The target is a toxin-antitoxin protein from Xenorhabdus, or possibly one domain of it.

Target sequence: MTTTRLTVWQVIAAALLKRHFGLNLTDTVLCETGTVAALIARGVRPSEAINELVDKYDLIRLNTQVILRSTPYLDIHDELTVIFDSGLADRLFRQTGQ

The binder is a nanobody of 120 residues, starting from: QVQLVESGGGLVQAGGSLRLSCAASGSIYQVLNMGWYRQAPGKQRELVAAITIIGTIYYGDFVKGRFTISRGNAKNTVYLQMNSLSVEDTAVYYCAARVVTPGGYTEEYWGQGTQVTVSS

Computed backbone of the complex, before any changes:
């Protein structure tokens, strides 16, 4: 089995999908490089792409701890949270010139 | 508190067809994926087919083209249409599901398995 490297965009998307919806990246179209390249070219954030899936499939947002949020939708704060909680910030800062 | 109930297994002649069904019941907020694994004596359990809430379908390498997974209208039921069966398909077939339960957590459940026996 050949392991395919993920874009930074996909790493963030994978973390969001797992944390908030219990899905793996490979469960979704977001594992496809061409699909993600088109999203990146249009300036679509990982949270926004996932919100489209939430709407299309009525996804239920998981409770990972006591959180007062009641919305199934993700935003930029959710992206930042997964970046900092998982150590992705070091990877992103090194790759993007911080 | 979640049960997976399998049906449709049995004895079939080589070249024949079977249709397996699996229904998930109990305290379920949402079914994230459902599918089938199989295990023959002396072999490791292997993926046969799975379908996700988004509609992504997976097949094991040995299955593509002969078997078809589909999801029922209620989304808590999956079917496996198995065509062109051979002796190598003899195994216990297990339904498996990952679900969101009350409280907002994911859980994985397995059925008890249904025997499929293909005679030559």

The site on the target combines helical residues (K18, F21, T26, D27, V29, C31, Y57) with loop residues (G22, L23, T28, E32 and the run from D58 to N63). All structures and binding effects described here are computed, and none is measured. Numbering is sequential along each chain.

At the start, the binder's CDR1 meets target G22, L23 and D58 to I60. CDR2 gathers around target D27 and reaches Y57, while CDR3 lies along target L62 and N63. Each round makes replacements in the best design so far, called the reference.

## Round 1: N33→W and Y105→S

Per the model, N33→W in CDR1 with Y105→S in CDR3 probably lowers affinity greatly. Binder N33 only grazes target D27, and Y105 only grazes target L62 and N63, yet the variant has no reliable pose. A bulky tryptophan may not fit beside D27, though this round cannot separate the two replacements. The starting design remains the reference.

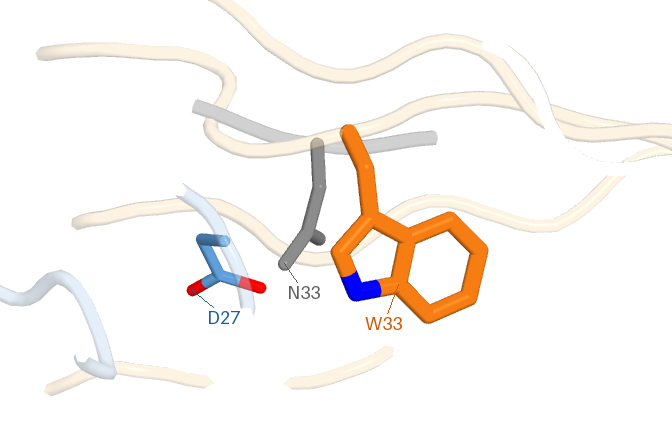
N33→W beside target D27, with the old side chain in gray, the new one in orange and target residues in blue. These views use one predicted model apiece and draw its polar contacts as dashes; the discussion ignores those that don't recur across predictions.

## Round 2: G104→Y

Predicted affinity following G104→Y in CDR3 turns out higher. The glycine offers only a backbone hydrogen bond to target N63, whereas the tyrosine rests against target I60, L62 and N63. Its ring plausibly covers nonpolar surface that glycine leaves bare. This variant becomes the reference.

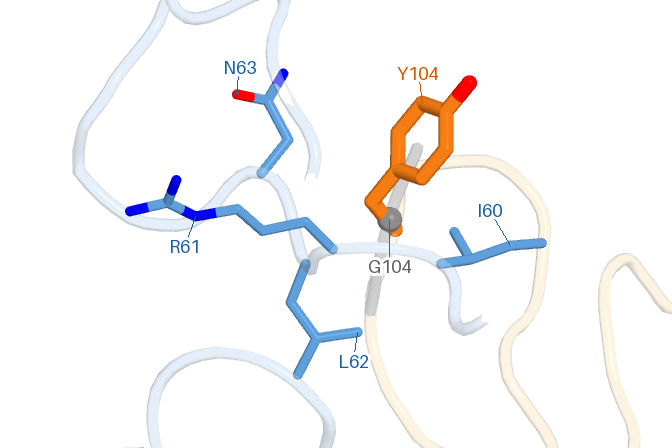
G104→Y with target I60, R61, L62 and N63.

## Round 3: Q30→R

With Q30→R in CDR1, the binder is expected to bind much less tightly. The glutamine hydrogen-bonds to the backbone of target D58 and I60 and lies against L59 and I60. With arginine, the binder cannot be placed confidently. An amide both donates and accepts hydrogen bonds, which may suit this backbone better than a longer, charged donor. Q30 stays.

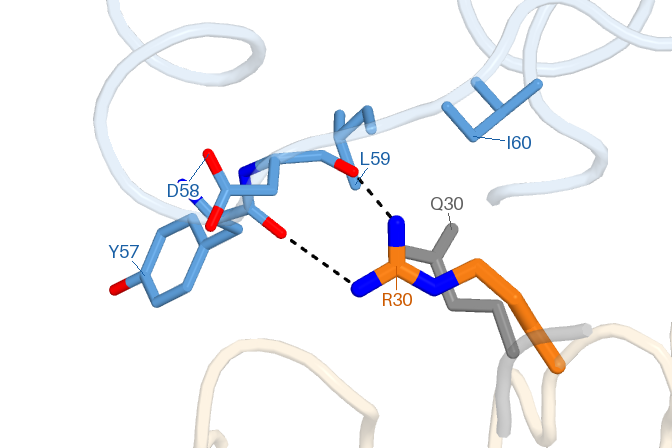
Q30→R with target Y57, D58, L59 and I60.

## Round 4: V100→A and Y104→N

The model suggests that V100→A with Y104→N sharply lowers affinity. Both original CDR3 residues lean on target L62, and Y104 also covers I60 and N63. No dependable pose emerges, so reduced nonpolar cover of L62 is only a possible explanation. Neither replacement is kept.

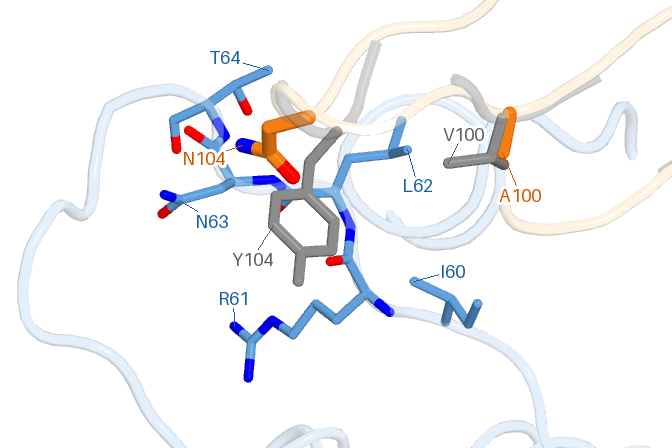
V100→A and Y104→N, laid onto the earlier design's pose, with target I60 to T64.

## Round 5: Y104→V and T106→N

Computed affinity following Y104→V and T106→N turns out far lower. The pair removes the ring over target I60, L62 and N63 and alters binder T106, another CDR3 contact with L62. The new pose is too uncertain to read, and the loss cannot be assigned to either replacement. The reference is unchanged.

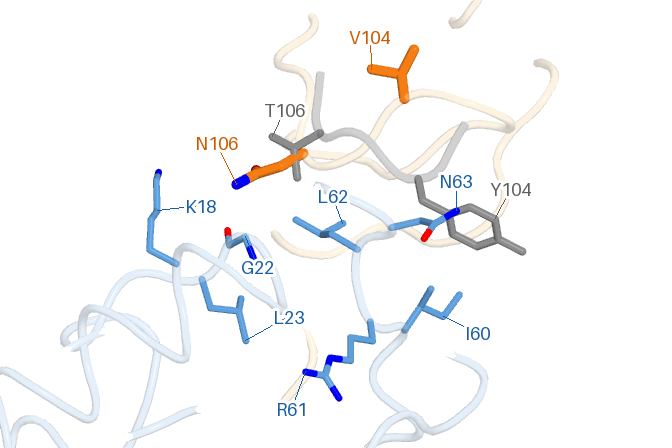
Y104→V and T106→N, laid onto the earlier design's pose, with target K18, G22, L23 and I60 to N63.

## Round 6: Y29→S and Q30→R

With Y29→S and Q30→R in CDR1, the binder is expected to bind less tightly. Position 29 just brushes target I60 before and after. R30 forms a salt bridge with target D58 and retains the bond to its backbone, but lacks glutamine's bond to I60 and contact with L59. Binder L32 also loses target L23, and binder T52 loses target D27. The penalty is milder than for Q30→R alone, for no evident reason. Both replacements are dropped.

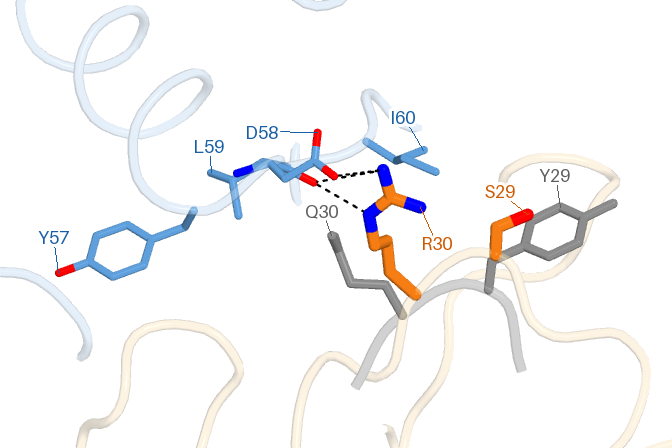
Y29→S and Q30→R with target Y57 to I60.

## Round 7: Y105→S

Per the model, Y105→S probably leaves affinity about the same. The tyrosine skims target L62 and T64, and the serine skims only L62. Elsewhere, binder Y58 gains a hydrogen bond to target T26 and Y104 loses its packing against N63. The ring at 105 seems to contribute little, which points to N33→W as the likelier problem in round 1. The reference keeps Y105.

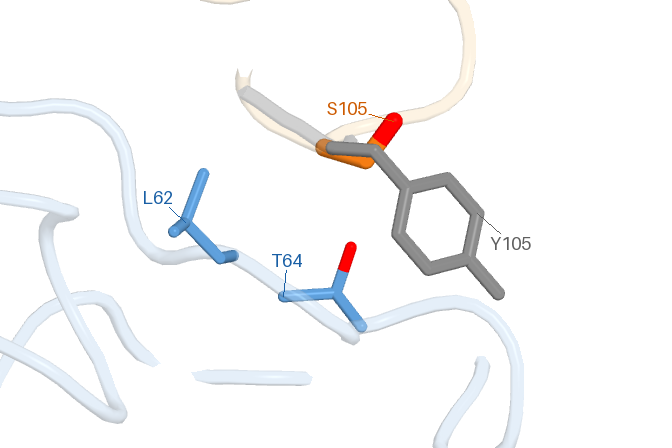
Y105→S with target L62 and T64.

## Round 8: Y105→H and T106→A

Modelled affinity following Y105→H and T106→A turns out much higher. H105 hydrogen-bonds to target N63, where tyrosine made only glancing contacts nearby, and A106 still touches target L62. Binder N33 gains a hydrogen bond to target D27 and I54 reaches V29, although binder Q30 loses L59 and I53 loses L23 and L59. The new polar contacts may outweigh the lost packing, but this round alone credits neither replacement. Both enter the reference.

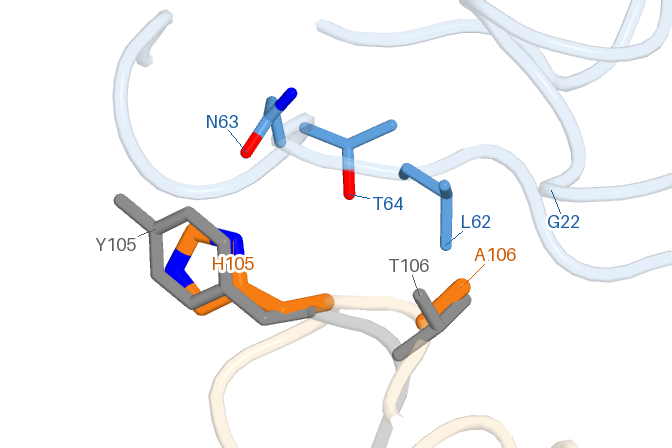
Y105→H and T106→A with target G22, L62, N63 and T64.

## Round 9: Y29→D and I54→V

With Y29→D in CDR1 and I54→V in CDR2, the binder is expected to bind far less tightly. I54 spans target D27, T28, V29 and Y57, while the shorter valine keeps only T28 and Y57, adding a backbone hydrogen bond to the latter. D29, like tyrosine, hardly meets target I60. Lost packing or a charge near nonpolar I60 could be responsible, despite contacts gained by binder I53 and T56. The reference stands.

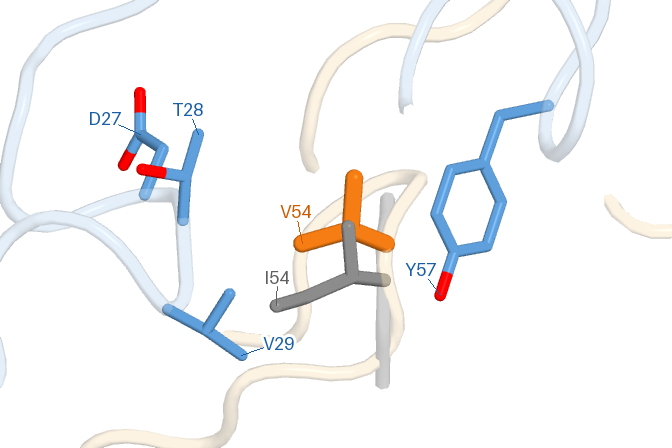
I54→V with target D27, T28, V29 and Y57.

## Round 10: H105→Y

According to the model, H105→Y probably lowers affinity a great deal. The hydrogen bond to target N63 gives way to faint contact with L62 and N63. Binder N33 loses target D27 and I54 loses D27 and V29, while other CDR2 contacts appear. Because A106 is still present, this reversal isolates histidine as important in this background. H105 is retained.

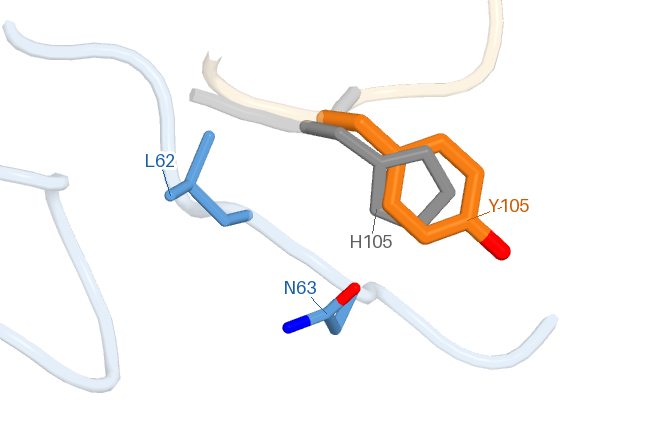
H105→Y with target L62 and N63.

## Round 11: L32→M and H105→N

Predicted affinity following L32→M in CDR1 and H105→N in CDR3 turns out lower. Leucine sits against target G22 and L23, but methionine keeps only G22. N105, though polar, does not reproduce the bond to target N63 and merely brushes L62. Binder N33, T52 and I54 also lose interactions with target D27. Either replacement could account for the decline, and neither is carried forward.

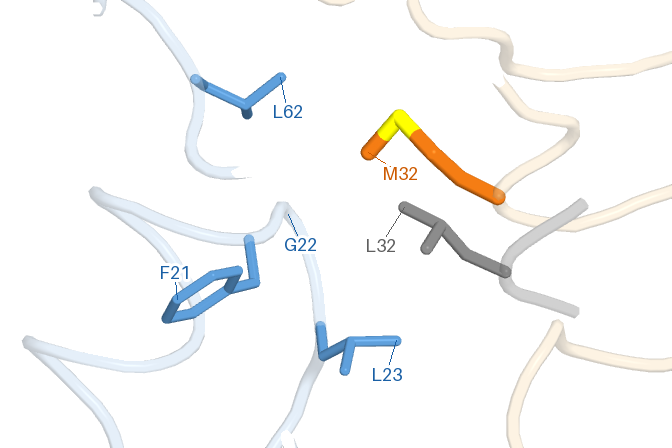
L32→M with target F21, G22, L23 and L62.

## Round 12: Y104→S

With Y104→S, the binder is expected to bind less tightly. Serine preserves the backbone hydrogen bond with target N63 and touches L62 and N63, but no longer reaches I60. This supports the idea that tyrosine's value lies in its broad ring. Y104 stays.

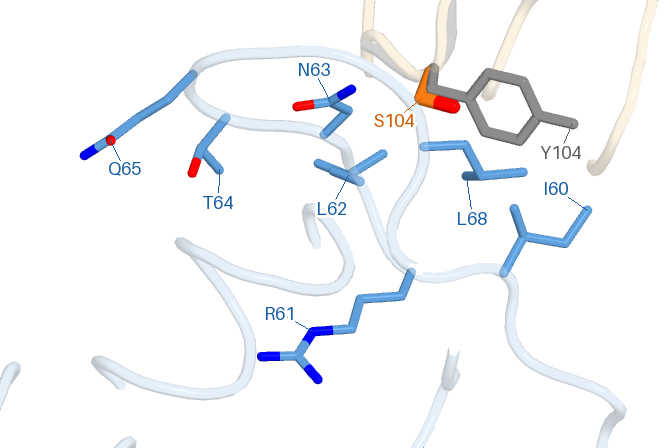
Y104→S with target I60 to Q65 and L68.

## Round 13: Y29→V

Per the model, Y29→V probably lowers affinity. Valine settles against target I60, which tyrosine only grazes, and binder I53 gains contact with target L59. These added contacts do not explain the decline. The reference keeps Y29.

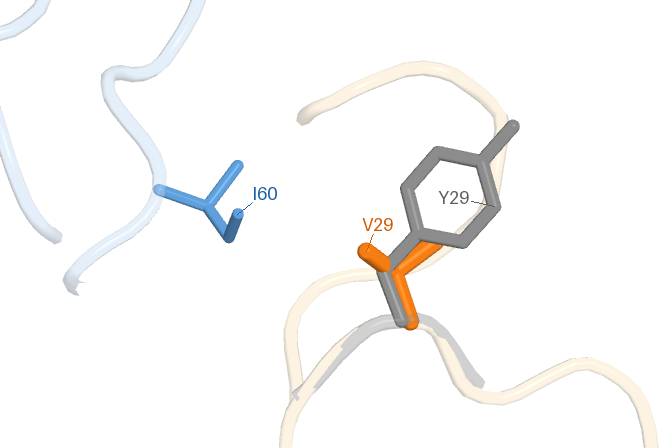
Y29→V with target I60.

## Round 14: Y104→Q

Computed affinity following Y104→Q turns out far lower. Glutamine holds on to target L62 and the backbone bond with N63, and adds a hydrogen bond to the backbone of R61. It gives up I60, which binder Y29 now contacts. The extra polar bond appears to be a poor trade for the ring, and the variant is set aside.

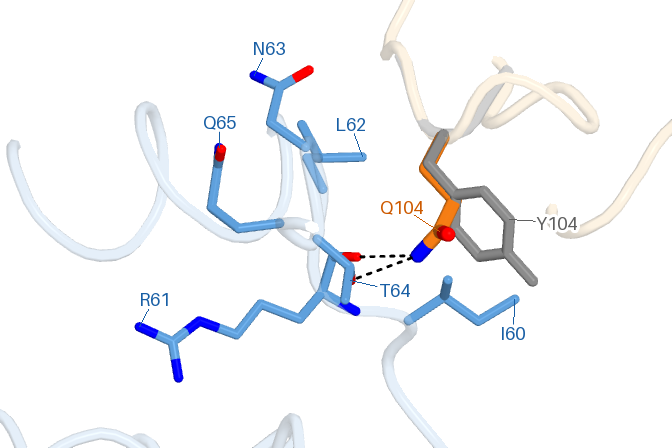
Y104→Q with target I60 to Q65.

## Round 15: Y104→N

With Y104→N alone, the binder is expected to bind much less tightly. Asparagine retains tyrosine's contacts with target I60, L62 and N63 and bonds to the backbone of R61, while binder N33 loses its bond to target D27. Touching I60 is therefore not enough. Burying a polar amide on nonpolar surface may be costly, which would explain why both amides fare worse than the small serine. Y104 remains.

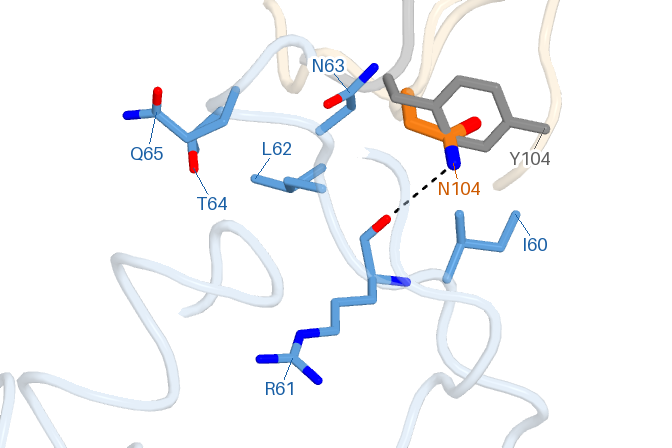
Y104→N with target I60 to Q65.

## Round 16: L32→N and H105→Y

The model suggests that L32→N with H105→Y greatly lowers affinity. N32 exchanges leucine's packing on target G22 for hydrogen bonds to the backbone of F21 and G22, and still touches L23. Y105 forfeits the bond to target N63, and binder Q30 loses its bond to D58. H105→Y causes a large predicted loss by itself, so the effect of N32 is unclear, except that it brings no rescue. Both are discarded.

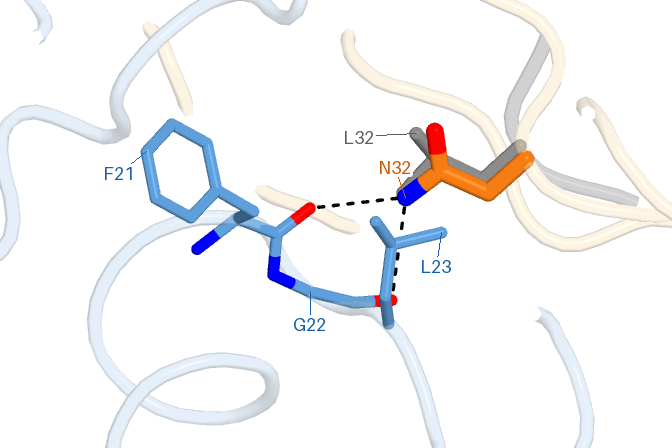
L32→N with target F21, G22 and L23.

## Round 17: T56→K

Modelled affinity following T56→K in CDR2 turns out higher. In the reference, the threonine has no consistent contact with the target. Lysine extends to lie against target C31 and form a salt bridge with E32, so its length and positive charge both seem to suit this acidic edge of the site. K56 joins the reference.

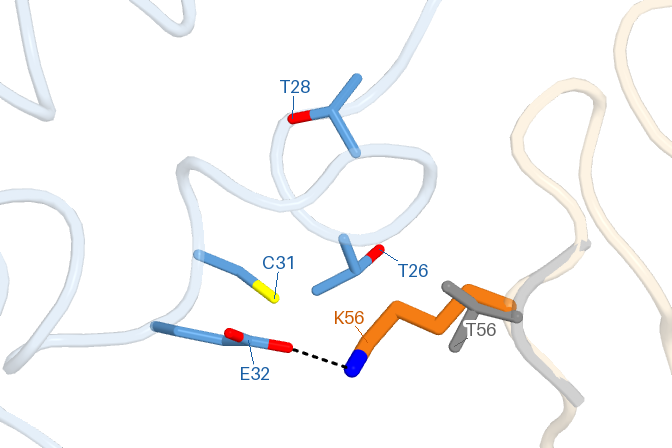
T56→K with target T26, T28, C31 and E32.

## Round 18: L32→W

With L32→W, the binder is expected to bind far less tightly. Leucine fits against target G22 and L23, whereas the tryptophan variant yields no trustworthy pose. Packing against a glycine brings a side chain close to the target's backbone, probably leaving too little room for an indole ring. L32 stays.

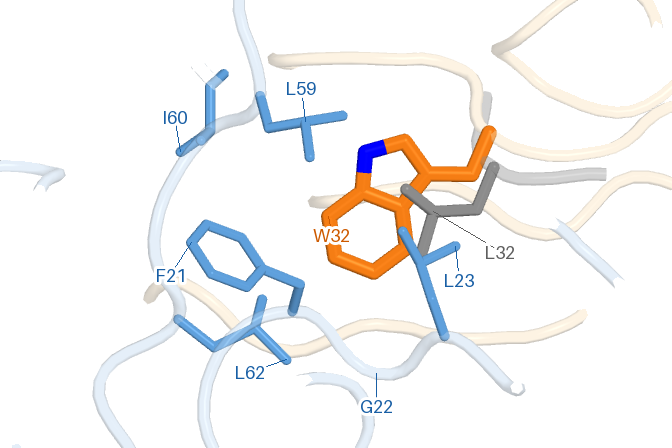
L32→W with target F21, G22, L23, L59, I60 and L62.

## The final design

The best design is the round 17 variant, which carries T56→K, G104→Y, Y105→H and T106→A. It is predicted to bind far better than the start, and its interface is modelled with confidence.

Final sequence: QVQLVESGGGLVQAGGSLRLSCAASGSIYQVLNMGWYRQAPGKQRELVAAITIIGKIYYGDFVKGRFTISRGNAKNTVYLQMNSLSVEDTAVYYCAARVVTPGYHAEEYWGQGTQVTVSS

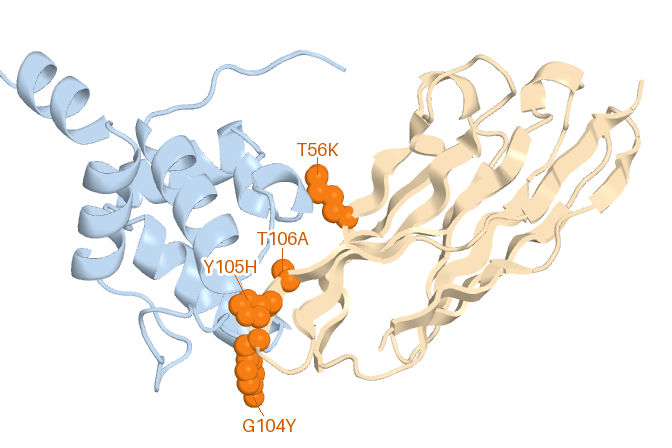
The whole final complex, with the target in pale blue, the binder in pale orange and the side chains that differ from the start as orange spheres.

## What this target wants

Along the target loop from I60 to N63, the predictions favor tyrosine at binder 104, combining ring packing with a backbone hydrogen bond, with V100 beside it on target L62. They also favor histidine over tyrosine at 105. Its bond to target N63 is a tentative explanation, since that bond is not among the final model's contacts. V100 and A106 are never varied alone, so their individual worth is less certain.

Around target T26 to E32, the favored binder offers hydrogen-bonding groups at N33, T52 and Y58, nonpolar packing at I54, and a long, positive side chain at 56 to meet E32. In CDR1, the predictions prefer glutamine at 30 for the backbone of target D58 and I60, leucine at 32 for target G22 and L23, and tyrosine at 29 despite its slight contact.

They disfavor small or amide side chains at binder 104, arginine at 30, and tryptophan at 32 and probably at 33. Added contacts alone are a poor guide on this target, as several variants gain a hydrogen bond or a packing partner and still lose predicted affinity.